# Designing a minibinder for a Bacillus GyrI-like protein

The target is a GyrI-like domain-containing protein from Bacillus.

Target sequence: MEIQVVTLQPKKVVGIGWTGPYSELHHIPKLFDELAGREQDIQKRKGTSYICPFHDRKTDFTYYVTVEVEAFDRVPEGMVALDLPAQTYASTTFHGHAKDVQEAYVTVFRWMEEQGYKKDYHALSLEIYHEEDEDINRSEDERKFDLYVPLIK

Starting binder: EEEEEEEAEEIIEIFEENWELFAAFMKSFLIIFLFFYFSSKSSSFKNPSYKKEYKREIKFFEKLFKKYEKKILNQ

The two are predicted to dock like this:
Amino acid sequence: MEIQVVTLQPKKVVGIGWTGPYSELHHIPKLFDELAGREQDIQKRKGTSYICPFHDRKTDFTYYVTVEVEAFDRVPEGMVALDLPAQTYASTTFHGHAKDVQEAYVTVFRWMEEQGYKKDYHALSLEIYHEEDEDINRSEDERKFDLYVPLIK
Amino acid sequence: EEEEEEEAEEIIEIFEENWELFAAFMKSFLIIFLFFYFSSKSSSFKNPSYKKEYKREIKFFEKLFKKYEKKILNQ
């Protein structure tokens, strides 16, 4: 697994978010389902990827399912608009079995420590799903997406 | 099952020391759960042994998350 330090330029994203305890994860598939059914209502969409910002905390977390837009002209009812700032990340592409995603994150965390980086707990992490990987992500046992862990030196 | 319960306790001990490892496990569960959720809505999921395995994994992760939350909130 190859880990890179990347700086992403700012992004405007529109989508649906949820905040709650780790015991209530059943709400998150509903976010994907709802966004998919309403994404044609989102104006000026840029690209075809799903961008999933999230923020893990000790007792709860926030997760968004969004798409990138050129501008916030009209945000559909019940959706949110987020300005994602320019941010530096430890980034890698995960490709493997869904159950191994936790080991991918642990590997990135360990790599960051070895490089002298710290996780930026004030910034959102990202998971980005690309249209070209849809066939893999529809398979019974393989997943592919890019993960981004925000860092500070 | 007793083996699954023992595995859950070992994982919970690690999570108490490092909640970021817990968050990483949550990501694996979320990916598995999303697949099962969307596959159950389509007619394309053809392998019943995978369906049964996903249901078992979902139950294990849900139990694990409830135990973790209970321990963290009681501290």

None of these binders has been made or tested; all structures and outcomes are computed predictions.

## Round 1: Y50→F

Binder Y50, in helix 3, rests against target E140. What happens without its hydroxyl?

Result: The calculation favors the substitution, which becomes the incumbent, the best design so far and the base for further rounds. F50 still rests on E140, suggesting that the ring suffices. Contacts shift elsewhere, but none clearly explains the gain.

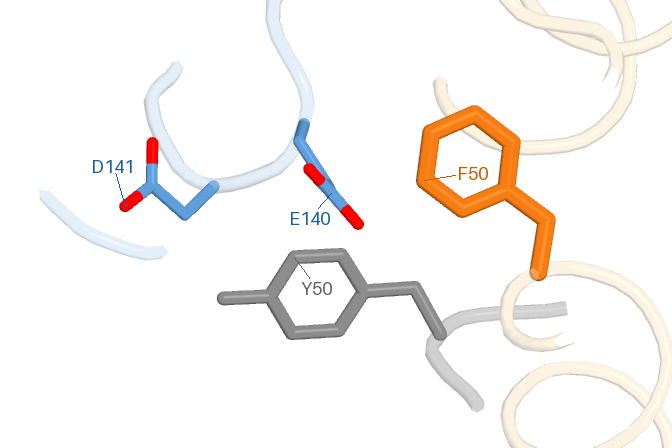
Y50→F near target E140 and D141, with the old side chain gray, the new one orange and target residues blue. Only one of the repeated predictions is pictured each time, with dashes for its possible hydrogen bonds; the description keeps to bonds found in a majority of the models.

## Round 2: K27→I

In binder helix 2, K27 lies against target F54 and Y105 and forms a salt bridge with D56. How does isoleucine compare?

Result: A large predicted loss leaves the incumbent in place. The variant cannot be docked with confidence. Lysine probably suits this site because its long chain packs among aromatic rings while its tip reaches an acid, which isoleucine cannot do.

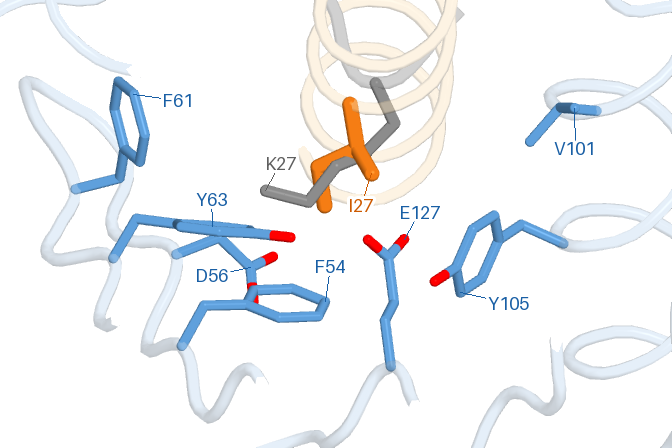
K27→I among target F54, D56, Y105 and their neighbors.

## Round 3: F45→W

Binder F45 sits in a loop and only grazes target E140. What does a larger ring do?

Result: The variant is expected to be a weaker binder and is dropped. Its placement on the target becomes uncertain, which the loss of so light a contact does not explain.

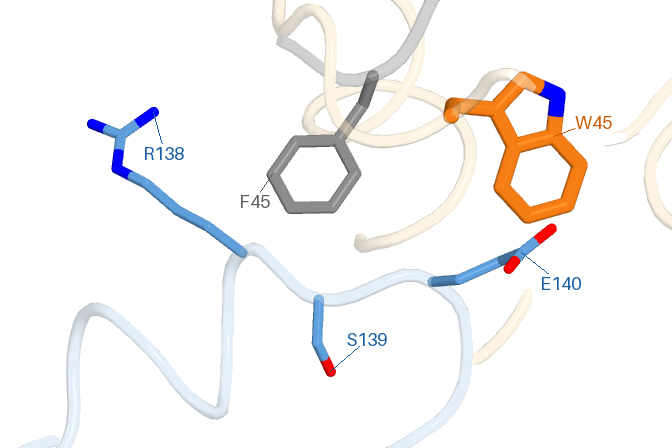
F45→W beside target R138, S139 and E140.

## Round 4: F65→V

From binder helix 3, F65 contacts target Y22 and S23. What follows from shrinking it to valine?

Result: This is a predicted gain, and V65 joins F50 in the incumbent. Valine keeps the S23 contact but leaves target Y22, and binder I32 loses touch with target A98 and K99. A smaller residue may fit more easily against this target loop, though the contacts do not account for the improvement.

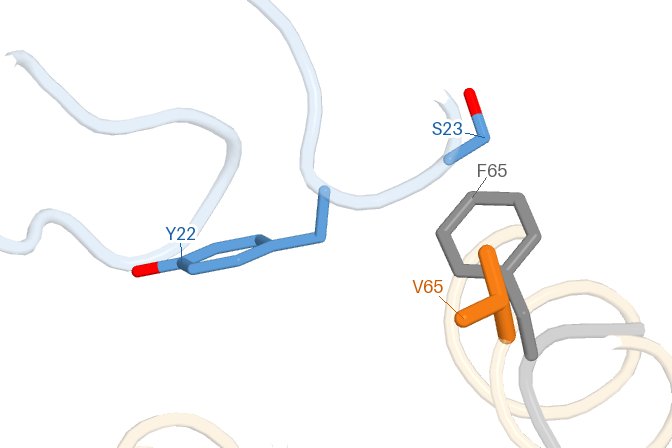
F65→V next to target Y22 and S23.

## Round 5: E20→K

Binder E20, in helix 2, forms a salt bridge with target K119, and both packs against and hydrogen-bonds to Y121. What if its charge is reversed?

Result: The calculation strongly disfavors the reversal, so E20 stays. Lysine still leans on Y121 but makes neither polar interaction. Losing both, while bringing a positive charge toward K119, is the likely cost.

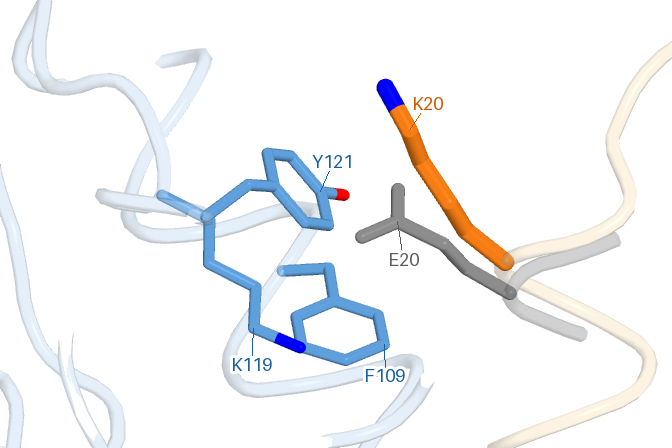
E20→K near target F109, K119 and Y121.

## Round 6: Y37→F + L73→M

Binder Y37, in helix 2, covers target P29, K30 and D33 and hydrogen-bonds to D33. L73, in the binder's closing loop, touches target T59. How does this pair of substitutions fare?

Result: Predicted binding weakens, and neither is kept. F37 touches only D33, without the hydrogen bond, and M73 finds no lasting partner. Either substitution could be responsible.

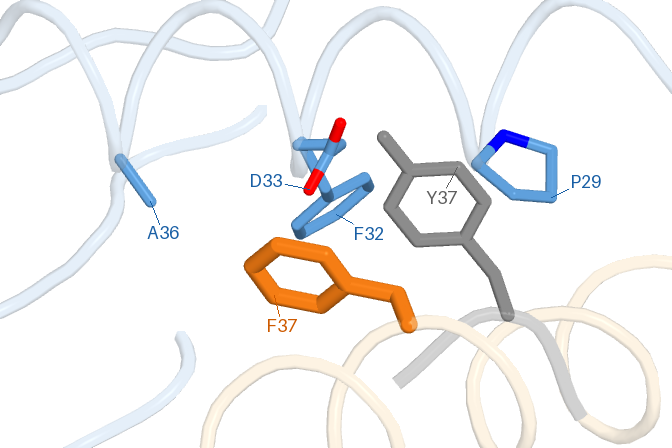
Y37→F near target P29, F32 and D33, with the two designs superimposed.

## Round 7: M26→E + K41→R

In binder helix 2, M26 nestles against target Y22 and L25, while K41 pairs with target D33. What comes of glutamate and arginine here?

Result: The pair is expected to make a much weaker binder and is discarded. No reliable binding position emerges. An acid on a hydrophobic patch is the more plausible cause, since arginine preserves the charge at 41, but the two effects cannot be separated.

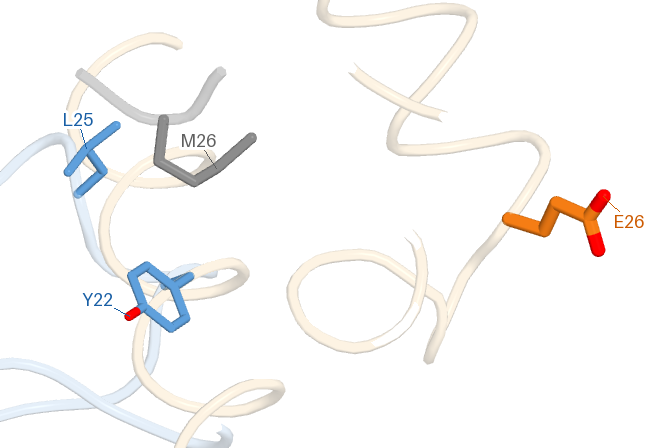
M26→E beside target Y22 and L25, with the two designs superimposed.

## Round 8: E69→P

Binder E69, in helix 3, hydrogen-bonds to target S23. What is the effect of proline?

Result: The predicted loss is large, and the incumbent stands. The arrangement of the complex is no longer well defined. Proline cannot make that side-chain bond and, lacking a backbone NH, may also distort the helix.

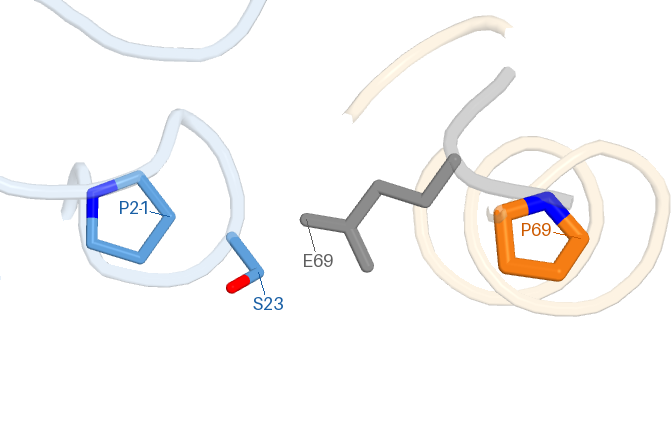
E69→P near target P21 and S23, with the two designs superimposed.

## Round 9: F38→I

Binder F38, in helix 2, lies against target F32 and D33. How does an aliphatic side chain compare?

Result: The calculation sees essentially no difference, so F38 remains. I38 gives up both contacts and only brushes target N137, suggesting that the aromatic packing is dispensable.

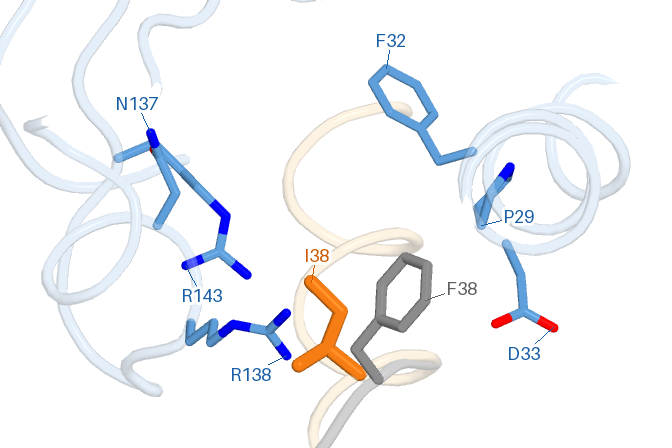
F38→I amid target F32, D33, N137 and R143.

## Round 10: L34→E

Also in binder helix 2, L34 packs against target P29 and F32. What does an acid do here?

Result: Glutamate is disfavored by the calculation and is not adopted. It keeps P29 and gains a salt bridge with target R143, but loses F32. Binder S28, L30 and I31 also lose contacts, with target V101, Y63 and F145 respectively. The new ion pair apparently does not make up for them.

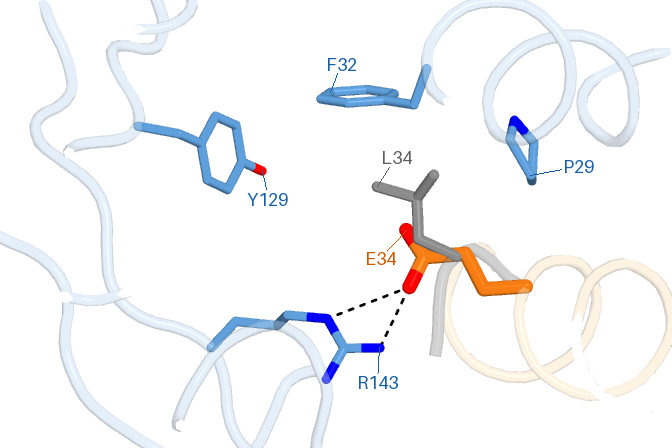
L34→E among target P29, F32, Y129 and R143.

## Round 11: F38→K

Binder F38 still contacts target F32 and D33 from helix 2. What if it becomes lysine?

Result: A weaker binder is expected, and the incumbent is unchanged. K38 only skims D33, forming no salt bridge, and binder S28 loses its hydrogen bond to the backbone of target A98. Since isoleucine was tolerated without the ring's contacts, the trouble may be placing a charge beside a nonpolar surface.

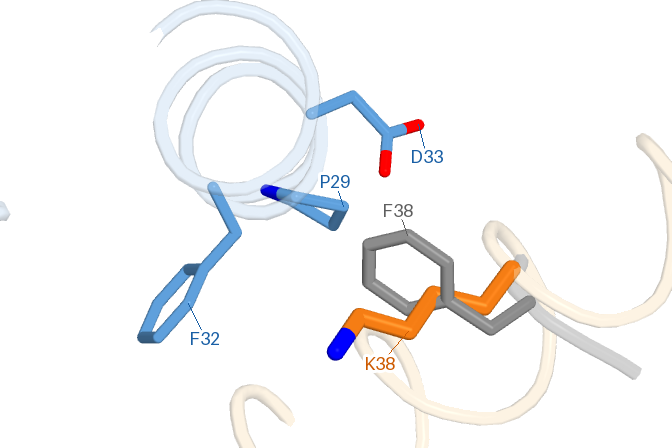
F38→K near target P29, F32 and D33.

## Round 12: L30→A + Y37→W

In binder helix 2, L30 contacts target L25, I28 and Y63, while Y37 spans P29, K30 and D33 and hydrogen-bonds to D33. What happens when one shrinks and the other grows?

Result: Together they bring a predicted loss and are set aside. A30 reaches only L25, probably leaving a gap. W37 retains P29 and D33 but loses K30 and the hydrogen bond. That bond also vanished in round 6, though neither round isolates its contribution.

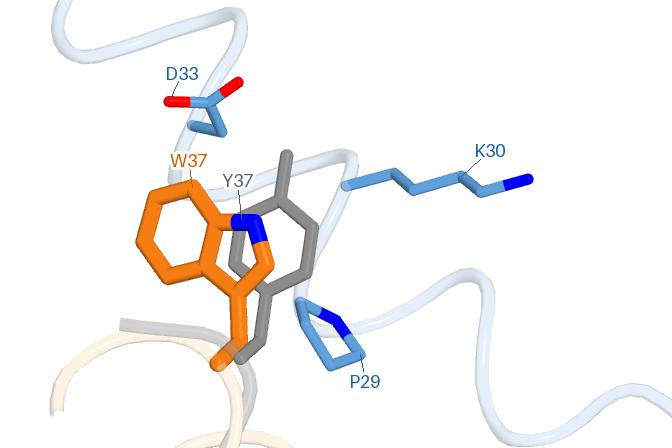
Y37→W beside target P29, K30 and D33.

## Round 13: F35→R

Binder F35, in helix 2, sits against target S139, E140 and R143. How does arginine fare among these polar residues?

Result: The calculation disfavors it, and F35 stays. R35 packs against E140 and hydrogen-bonds to its backbone, but lies close to positively charged R143. Binder Y37 and K41 also lose their polar links to target D33. Repulsion from R143 may be unsettling this end of the helix.

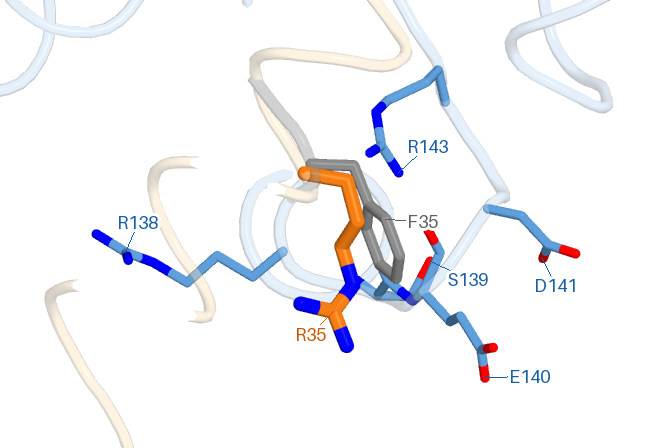
F35→R near target S139, E140 and R143.

## Round 14: F22→Y + N47→D

Binder F22, in helix 2, meets target Y22, and binder loop residue N47 lightly touches target E140. What do an added hydroxyl and an added charge do?

Result: This variant is expected to bind more weakly and is not carried forward. The new tyrosine keeps the contact with target Y22, while D47 makes no consistent contact. Repulsion between D47 and E140 is possible, but neither substitution can be singled out.

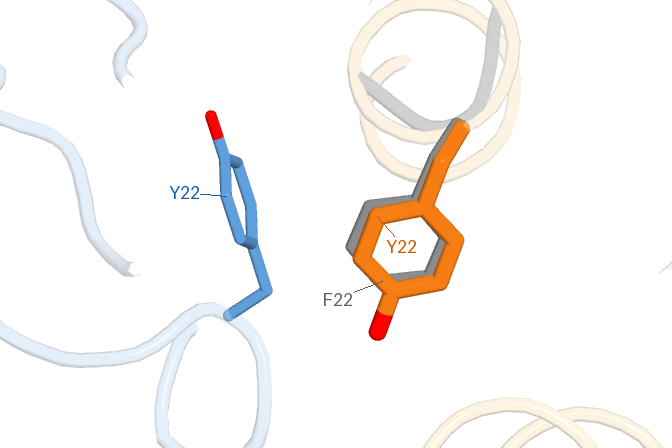
Binder F22→Y next to target Y22.

## Round 15: W19→E

In binder helix 2, W19 lies across target D56, R57, K58 and Y121. How does glutamate compare at this charged site?

Result: Predicted binding falls sharply, so W19 is retained. The variant has no dependable placement on the target. Despite the nearby basic residues, this site probably needs tryptophan's broad surface, and D56 may repel an acid.

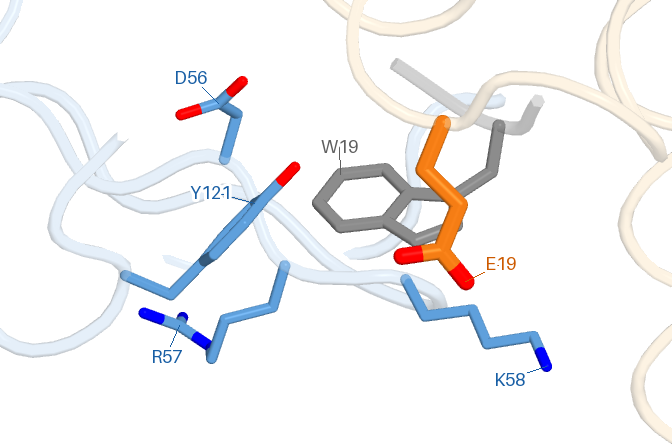
W19→E near target D56, R57, K58 and Y121.

## Round 16: F33→L + L34→I

In binder helix 2, F33 touches target L25, and L34 touches P29 and F32. What comes of reshaping both while keeping them nonpolar?

Result: The pair yields a large predicted gain, and both enter the incumbent. Each position keeps its partners. Elsewhere, binder K27 and L30 now reach target F61, and I32 regains target A98, while binder L30 and F61 lose target L25. The helix may be seated better, but neither substitution can take the credit alone.

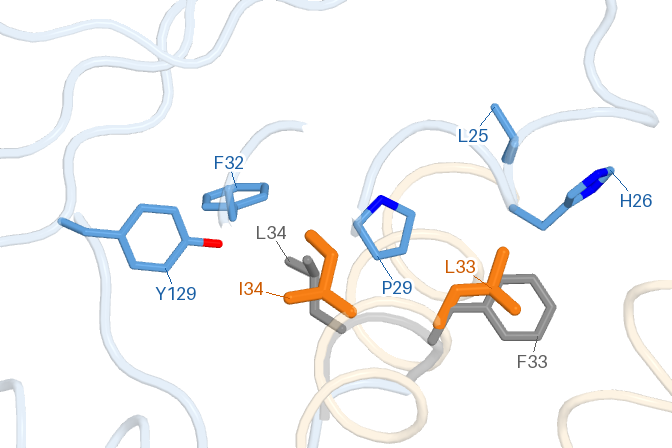
F33→L + L34→I near target L25, P29 and F32.

## Round 17: E62→L

Binder E62, in helix 3, has no persistent contact with the target. What does leucine do there?

Result: Predicted binding is about the same, and the incumbent stays. L62 does not engage the target either, which probably explains the indifference.

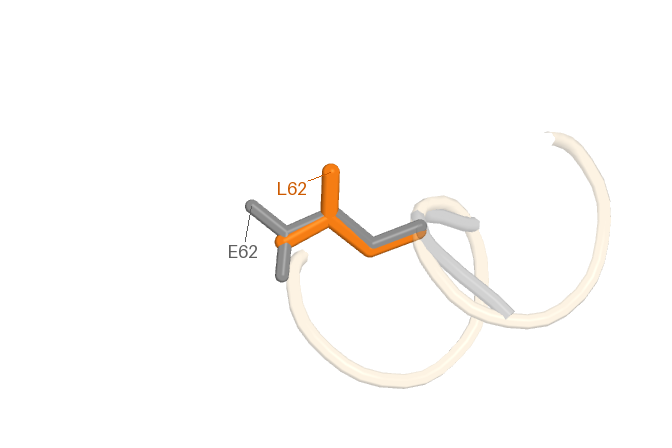
E62→L, with no target residue close enough to be drawn.

## The final design

The best design overall carries F33→L + L34→I + Y50→F + F65→V. It is expected to be a much stronger binder than the starting sequence, and its interface is predicted with confidence.

Final binder: EEEEEEEAEEIIEIFEENWELFAAFMKSFLIILIFFYFSSKSSSFKNPSFKKEYKREIKFFEKLVKKYEKKILNQ

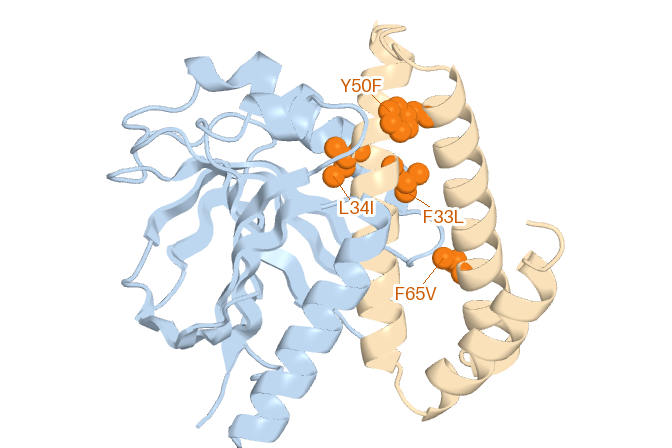
The final complex, with the target pale blue, the binder pale orange and the substituted side chains as orange spheres.

## What does this target want from a binder?

The predictions favor an interface carried mainly by binder helix 2. It needs a broad aromatic at 19 against target D56, R57, K58 and Y121, an acid at 20 near K119 and Y121, and a lysine at 27 reaching past aromatic rings to D56. Binder S28, never varied, hydrogen-bonds to the target backbone around A98 to Q102.

Nonpolar side chains at binder 26, 30, 33 and 34 suit the target surface formed by Y22, L25, I28, P29, F32 and Y63, with L33 and I34 favored as a pair. Phenylalanine suits 35, and either phenylalanine or isoleucine serves at 38. Binder Y37 and K41 make polar links to target D33, although these positions, like 26 and 30, were varied only in pairs. In helix 3, the calculation prefers phenylalanine at 50, valine at 65 and glutamate at 69.

The predictions argue against charges at hydrophobic contacts, even where a salt bridge can form, and against positive side chains near target K119 or R143. They also disfavor proline at binder 69 and tryptophan at 45.